# Reshaping an antibody against an Asp23/Gls24 family protein

A tyrosine sits on a loop of the target, a bacterial Asp23/Gls24 family envelope stress response protein. The starting antibody Fv meets it with the heavy chain, while the light chain lies along neighboring strands and a helix. All structures and binding effects here are computed, and none has been measured.

Target: MQKEESRTDLGTISIHKNVIASVASLAACEIDGVKRIGGDFKTGLLEFVGKKAYFAIKVQIDKNEEVNVDIPLVIKYGYNIPEVANKVQENVRRALEKMTDVLIKDINISVQGIEKA

Starting design: VH: EVQLQESGPSLVKPSQTLSLTCSVTGDSITSDVWSWIRKFPGNKLEYMGYIDFSGGTYYHPSLKSRISITRDTSKNQYYLQLNSVTTEDTATYYCASYFDGVWGAGTTVTVSS VL: DIVLTQSPATLSVTPGDSVSLSCRASQSINNVLHWYQQKSHESPRLLIKYASQSGSGIPSRFSGSGSGTDFTLSINSVETEDFGMYFCQQIFTESLTFGGGTKLEIK

Folding the sequences together gives this model.
Amino acid sequence: MQKEESRTDLGTISIHKNVIASVASLAACEIDGVKRIGGDFKTGLLEFVGKKAYFAIKVQIDKNEEVNVDIPLVIKYGYNIPEVANKVQENVRRALEKMTDVLIKDINISVQGIEKA
Amino acid sequence: EVQLQESGPSLVKPSQTLSLTCSVTGDSITSDVWSWIRKFPGNKLEYMGYIDFSGGTYYHPSLKSRISITRDTSKNQYYLQLNSVTTEDTATYYCASYFDGVWGAGTTVTVSS
Amino acid sequence: DIVLTQSPATLSVTPGDSVSLSCRASQSINNVLHWYQQKSHESPRLLIKYASQSGSGIPSRFSGSGSGTDFTLSINSVETEDFGMYFCQQIFTESLTFGGGTKLEIK
């Protein structure tokens, strides 16, 4: 969970991170081959991930106000992993770039599992 | 607990067909994706191919003209057939589950005249 | 095919030492890399999946890290039962490949 406790400029940054994560989650799930956002049993919270998937997405804003997004995926078996990862990156970048106050640096895809569809 | 056991000949003559069987216990053959992998002298591993839940197959391109992987769900077994073998096919052959990462003990096959 | 280069080829250590084994991919494979251990006369055993997730029943002294092209298997305080071969494997592409292996041996 990505939280900021300060309510000045940091409060605004916290709201931005949650919106970024939510947009990234929706965009990632639009791609065929993505089973879910988040991890397997080792990350411990399939029910948690199922309810608010964007909690698994890590958003970091660096000193230059550039955004890095780490998206953990469970991919459906039978899909081309490089192709799914590329499509997720492209769709997430496209969705985030519509937000005029966001400068996207990196969108990193990690695979947390491959499961039967 | 899933267990896999390879069986077949230990010696095959060049130009013949190598045929191996993997017997699976502790899980249904239709519940996983099942692989054939071989280890050459010198400890080099090569992924040969798999058969999936629906019986669909993947074969490594270097072997595609010579390899066949099939299964018999009633016997809970799957099979490797490698045609036109040469001495370069001498290796230890393993069957393995894709999702569980469990391997058989391996069977050494020598291709020699 | 994606080439996985493991180094060193052989690592000689004393029980109790902590060690790191390297696997480098010829192109990015994100984190889609597994580590296997194979002791003499035994089947390969899955140690680490997806670069950093522990396999079933694997002692906590084994850990994995890395993404992209550079990956590390770490063994904290090597035990006598750990000697053997270690292989990395990528499953990022359908043409699955293995590294050449690292032999961990007693000094």

Numbering runs sequentially along each chain. Antibody residues are marked heavy-chain or light-chain, and each trial is built on and compared with the running best, initially the starting design.

## Trial 1: Light-chain Val32

With alanine in place of light-chain Val32, the variant is predicted to bind far worse. The CDR-L1 valine rests against target Val111, whereas the alanine variant has no reliable placement on the target. Losing the branched side chain probably leaves a hydrophobic gap.

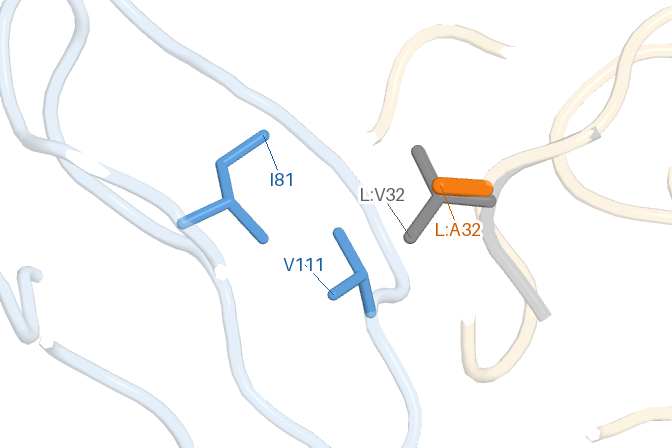
Alanine in place of light-chain Val32, overlaid on the earlier pose, with the old side chain gray, the new one orange and target Ile81 and Val111 blue. Only one of the repeated predictions is pictured each time, with dashes for its possible hydrogen bonds; the text goes by what most predictions agree on, which may be fewer bonds.

## Trial 2: Light-chain Phe92

The predicted effect of leucine in place of light-chain Phe92 is much weaker binding. The CDR-L3 ring lies against target Ile81 and Pro82, in a helix, and with leucine the complex becomes uncertain. Flat rings stack well on proline, so hydrophobicity alone may be insufficient.

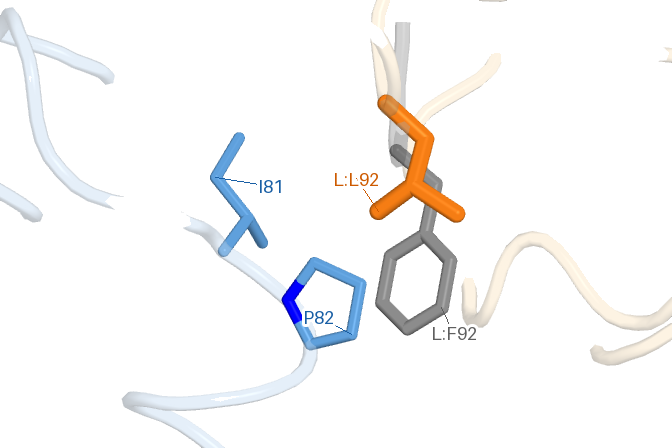
Leucine in place of light-chain Phe92, beside target Ile81 and Pro82.

## Trial 3: Light-chain Asn30

Valine in place of light-chain Asn30 makes the modelled antibody stickier toward the target. The CDR-L1 asparagine hydrogen-bonds to the backbone of target Ile109, while valine only grazes target Ile109 and Ser110. These contacts do not explain the gain, though an exposed hydrogen bond can be worth little when water competes for it. Valine joins the running best.

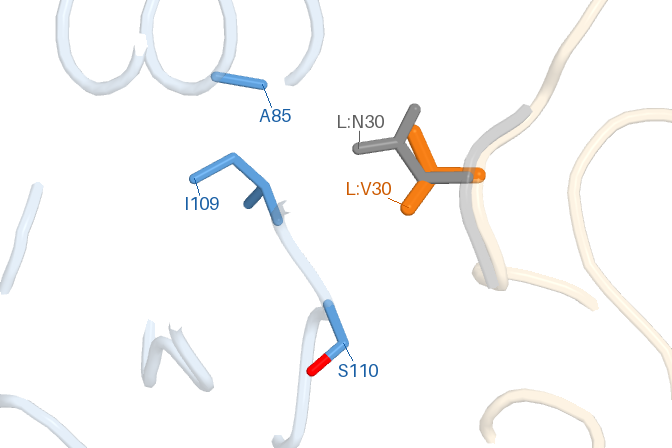
Valine in place of light-chain Asn30, near target Ala85, Ile109 and Ser110.

## Trial 4: Light-chain Phe92

With tyrosine in place of light-chain Phe92, predicted binding is about the same. Both rings cover target Ile81 and Pro82, and the added hydroxyl brings no evident benefit. Phenylalanine stays.

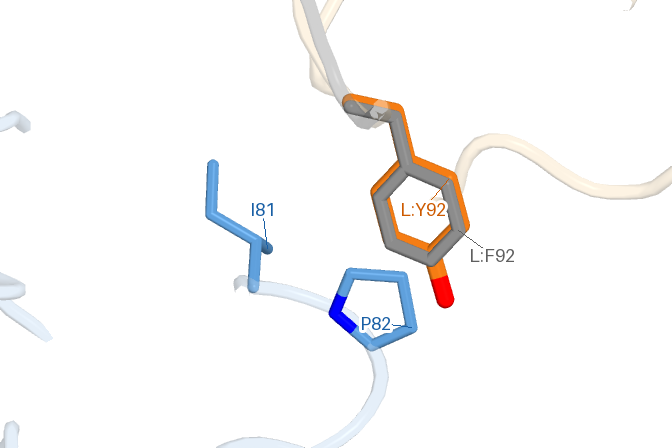
Tyrosine in place of light-chain Phe92, beside target Ile81 and Pro82.

## Trial 5: Heavy-chain Phe53

The expected effect of leucine in place of heavy-chain Phe53 is stronger binding. Both side chains reach from CDR-H2 to target Tyr77 and Lys116. Nearby, the heavy-chain Ser31 backbone gains a hydrogen bond to target Lys116, and heavy-chain Phe99 now meets target Glu115 and Lys116. Leucine may let the target's tail settle closer, and it is carried forward.

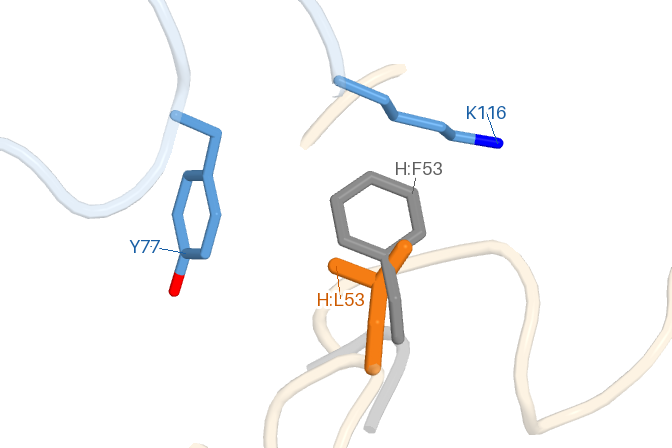
Leucine in place of heavy-chain Phe53, with target Tyr77 and Lys116.

## Trial 6: Heavy-chain Phe99 and light-chain Phe92

Isoleucine in place of heavy-chain Phe99, with asparagine in place of light-chain Phe92, leaves the modelled antibody far less sticky. In CDR-H3, isoleucine keeps target Tyr77 and Lys116 but loses Glu115. Asparagine merely brushes target Asn80, Ile81 and Pro82. Heavy-chain Leu53 also leaves target Tyr77, and the heavy-chain Ser31 hydrogen bond disappears. With both rings removed together, neither substitution alone can be blamed.

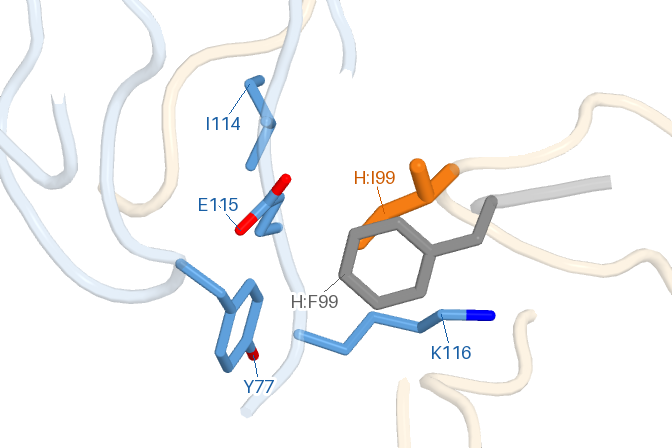
Isoleucine in place of heavy-chain Phe99, with target Tyr77, Ile114, Glu115 and Lys116.

## Trial 7: Light-chain Phe92

With tyrosine in place of light-chain Phe92, now alongside heavy-chain Leu53, the variant is predicted to bind about equally well. The ring still lies on target Ile81 and Pro82, and the running best is unchanged.

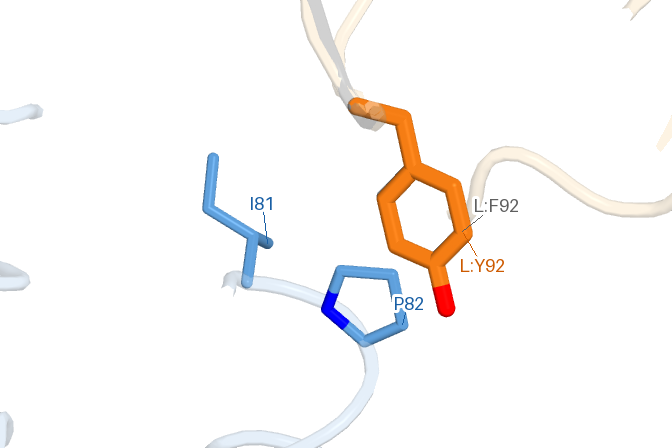
Tyrosine in place of light-chain Phe92, next to target Ile81 and Pro82.

## Trial 8: Heavy-chain Phe99 and light-chain Phe92

The predicted effect of leucine in place of heavy-chain Phe99, plus valine in place of light-chain Phe92, is much weaker binding. Leucine touches target Ile114 and Lys116 but gives up Tyr77 and Glu115. Valine reaches target Pro82 but not Ile81. Each seems too small to span what the ring covers, though their effects cannot be separated.

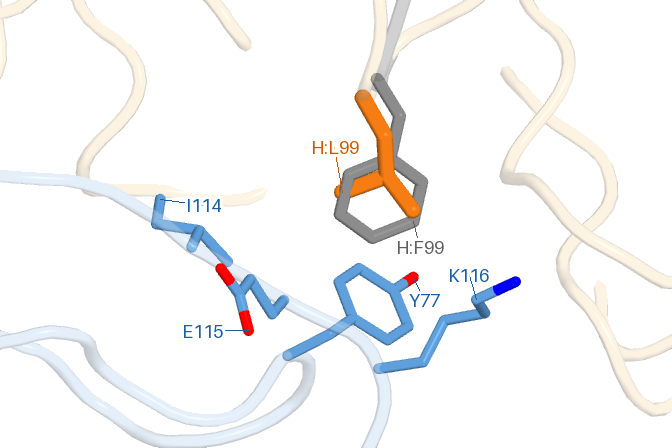
Leucine in place of heavy-chain Phe99, with target Tyr77, Ile114, Glu115 and Lys116.

## Trial 9: Light-chain Phe92

Glutamate in place of light-chain Phe92 makes the modelled antibody far less sticky. It contacts target Asn80 and Ile81 and hydrogen-bonds to the Ile81 backbone, but abandons Pro82. That bond apparently cannot repay the lost ring and the cost of bringing a charge onto a nonpolar patch.

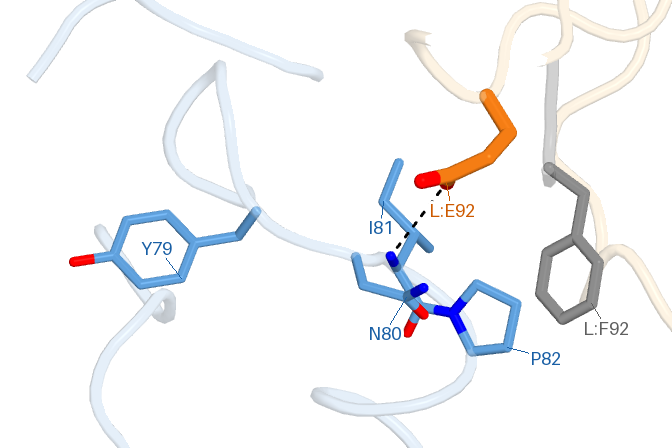
Glutamate in place of light-chain Phe92, near target Tyr79, Asn80, Ile81 and Pro82.

## Trial 10: Heavy-chain Leu53

With asparagine in place of heavy-chain Leu53, predicted binding is far worse. Leucine lies against target Tyr77 and Lys116, while the asparagine variant yields no dependable pose. The two are similar in size, suggesting that the target's ring and the lysine's carbon chain need a nonpolar surface opposite them.

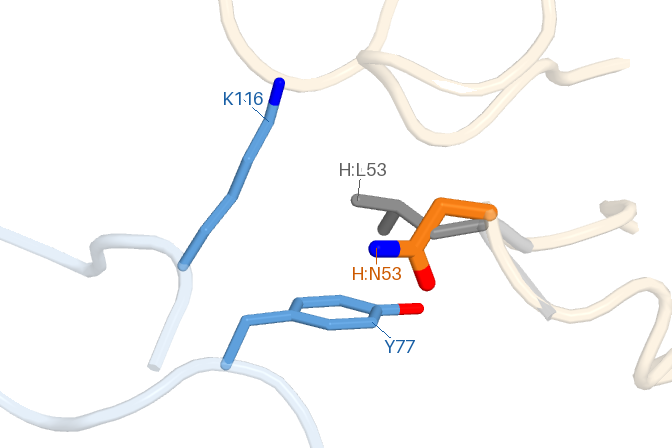
Asparagine in place of heavy-chain Leu53, with target Tyr77 and Lys116.

## Trial 11: Heavy-chain Tyr50 and Leu53

The expected effect of glutamine in place of heavy-chain Tyr50, together with tyrosine in place of heavy-chain Leu53, is stronger binding. In CDR-H2, glutamine hydrogen-bonds to target Tyr77, which the old tyrosine only skims. Heavy-chain Tyr53 keeps leucine's contacts with target Tyr77 and Lys116 and adds a hydrogen bond to the target's Ala117 backbone. The backbone hydrogen bond to target Lys116 shifts from heavy-chain Ser31 to Thr30.

Adding polar bonds while preserving packing plausibly explains the gain, but the credit belongs to the pair. Both substitutions enter the running best.

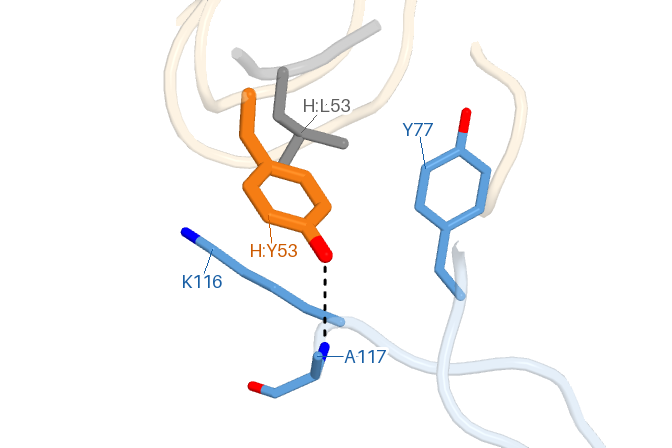
Tyrosine in place of heavy-chain Leu53, with target Tyr77, Lys116 and Ala117.

## Trial 12: Light-chain Phe92

Tyrosine in place of light-chain Phe92 makes this modelled antibody no more or less sticky. Contact with target Ile81 and Pro82 persists, so the rings appear interchangeable despite the heavy-chain changes. Phenylalanine is retained.

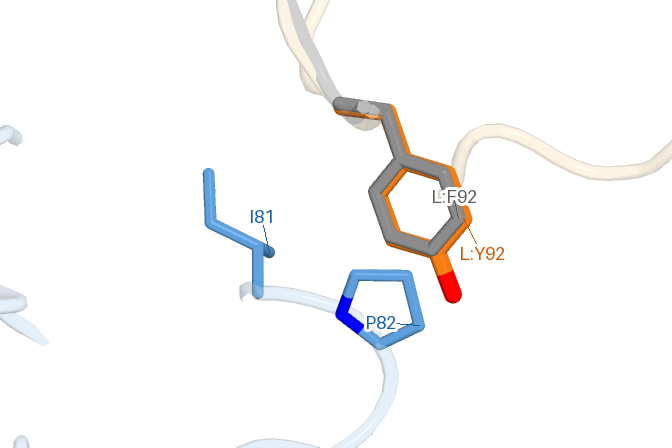
Tyrosine in place of light-chain Phe92, against target Ile81 and Pro82.

## Trial 13: Light-chain Tyr50

With alanine in place of light-chain Tyr50, the variant is predicted to bind far worse. This CDR-L2 tyrosine stretches along target Val111, Gln112, Gly113 and Ile114 and hydrogen-bonds to the Ile114 backbone. With alanine, no trustworthy complex emerges. Glycine has no side chain, so the target probably offers a flat bed for a ring that a methyl group cannot cover.

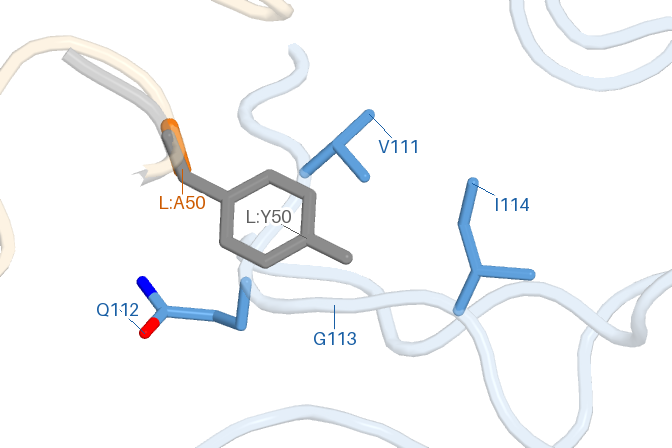
Alanine in place of light-chain Tyr50, with target Val111, Gln112, Gly113 and Ile114.

## Trial 14: Heavy-chain Phe99

The predicted effect of tyrosine in place of heavy-chain Phe99 is much weaker binding. Phenylalanine nestles among target Tyr77, Ile114, Glu115 and Lys116, but tyrosine keeps only Ile114. The hydrogen bonds from heavy-chain Thr30 and Tyr53 vanish, and heavy-chain Tyr98 leaves target Tyr77. A hydroxyl that is tolerated at light-chain position 92 seems to have no room here.

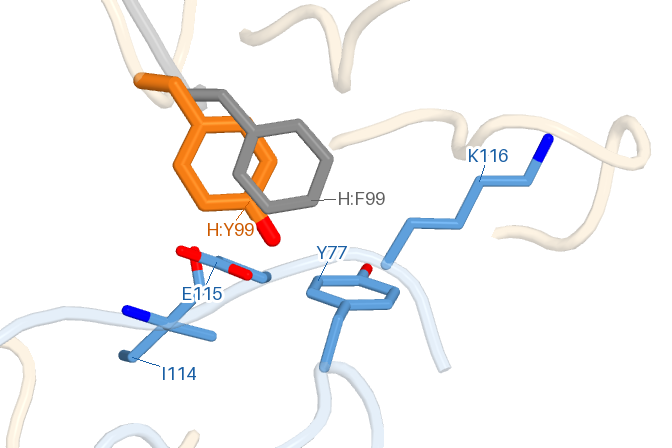
Tyrosine in place of heavy-chain Phe99, with target Tyr77, Ile114, Glu115 and Lys116.

## Trial 15: Heavy-chain Gln50

Tryptophan in place of heavy-chain Gln50 leaves the modelled antibody far less sticky. Glutamine's hydrogen bond to target Tyr77 gives way to a glancing contact. Heavy-chain Tyr53 loses its bond to target Ala117, although the heavy-chain Ser31 backbone regains one to target Lys116. The bulky indole may disturb how the target sits against CDR-H2.

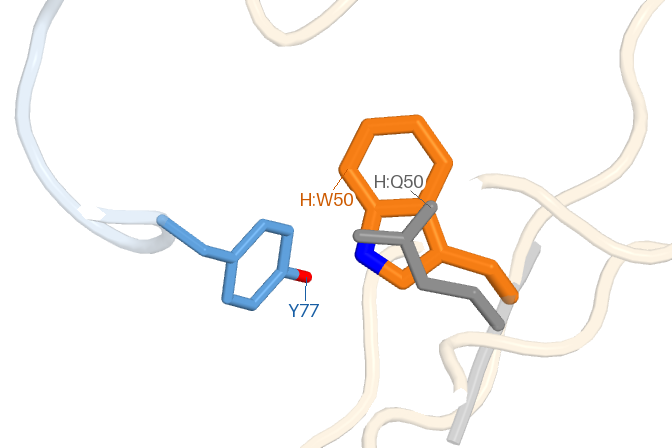
Tryptophan in place of heavy-chain Gln50, beside target Tyr77.

## Trial 16: Heavy-chain Gln50 and light-chain Ser95

With tyrosine in place of heavy-chain Gln50 and asparagine in place of light-chain Ser95, predicted binding is far worse. The restored tyrosine also hydrogen-bonds to target Tyr77, but heavy-chain Thr30 and Tyr53 lose their bonds to target Lys116 and Ala117. Neither residue at light-chain position 95, in CDR-L3, touches the target consistently. Bulk at heavy-chain position 50 is a plausible cause, but an indirect effect of the asparagine cannot be excluded.

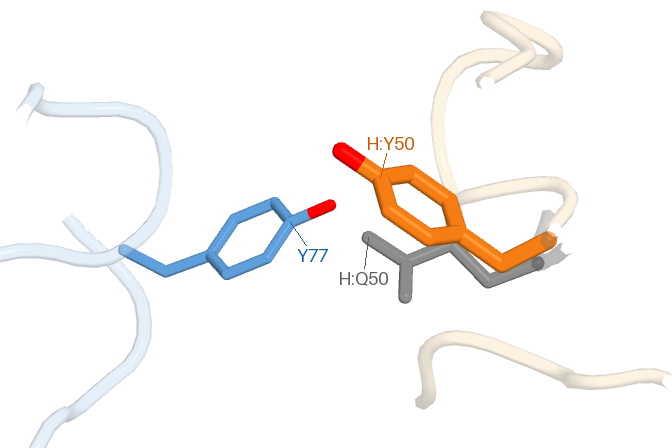
Tyrosine in place of heavy-chain Gln50, beside target Tyr77.

## Trial 17: Heavy-chain Tyr98

The expected effect of glycine in place of heavy-chain Tyr98 is weaker binding. The CDR-H3 tyrosine leans on target Tyr77, while glycine makes no lasting contact and may loosen the loop. A new contact between light-chain Val32 and target Ile81 apparently does not compensate.

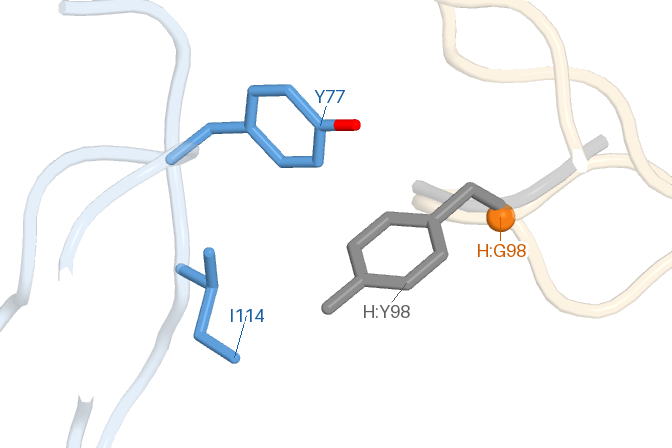
Glycine in place of heavy-chain Tyr98, with target Tyr77 and Ile114.

## What this target wants from a binder

The best design overall comes from trial 11, with valine in place of light-chain Asn30, glutamine in place of heavy-chain Tyr50 and tyrosine in place of heavy-chain Phe53. It is predicted to bind far better than the start, with a confidently modelled interface.

Final design: VH: EVQLQESGPSLVKPSQTLSLTCSVTGDSITSDVWSWIRKFPGNKLEYMGQIDYSGGTYYHPSLKSRISITRDTSKNQYYLQLNSVTTEDTATYYCASYFDGVWGAGTTVTVSS VL: DIVLTQSPATLSVTPGDSVSLSCRASQSIVNVLHWYQQKSHESPRLLIKYASQSGSGIPSRFSGSGSGTDFTLSINSVETEDFGMYFCQQIFTESLTFGGGTKLEIK

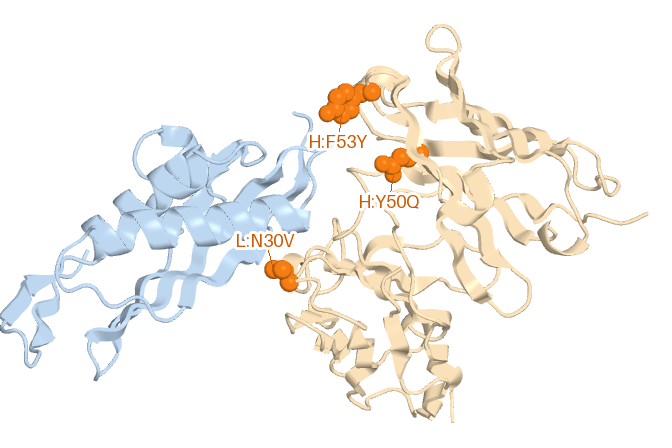
The whole final complex, with the target pale blue, the antibody pale orange and side chains that differ from the start as orange spheres.

Around target Tyr77 and the tail from Ile114 to Ala117, the predictions favor close packing supplemented by hydrogen bonds. Heavy-chain Phe99 bridges the two regions, supported by heavy-chain Tyr98. Heavy-chain position 53 needs nonpolar surface, and does best as tyrosine paired with the slender, polar heavy-chain Gln50.

Along target Val111 to Ile114, they favor the ring of light-chain Tyr50 and the branched light-chain Val32, with valine preferred to asparagine at nearby light-chain position 30. Over target Ile81 and Pro82, light-chain position 92 calls for phenylalanine or tyrosine.

The predictions argue against trimming these packing residues, putting leucine or a negative charge at light-chain position 92, placing a small polar residue at heavy-chain position 53, or crowding the site with tryptophan at heavy-chain position 50 or a hydroxyl on heavy-chain Phe99.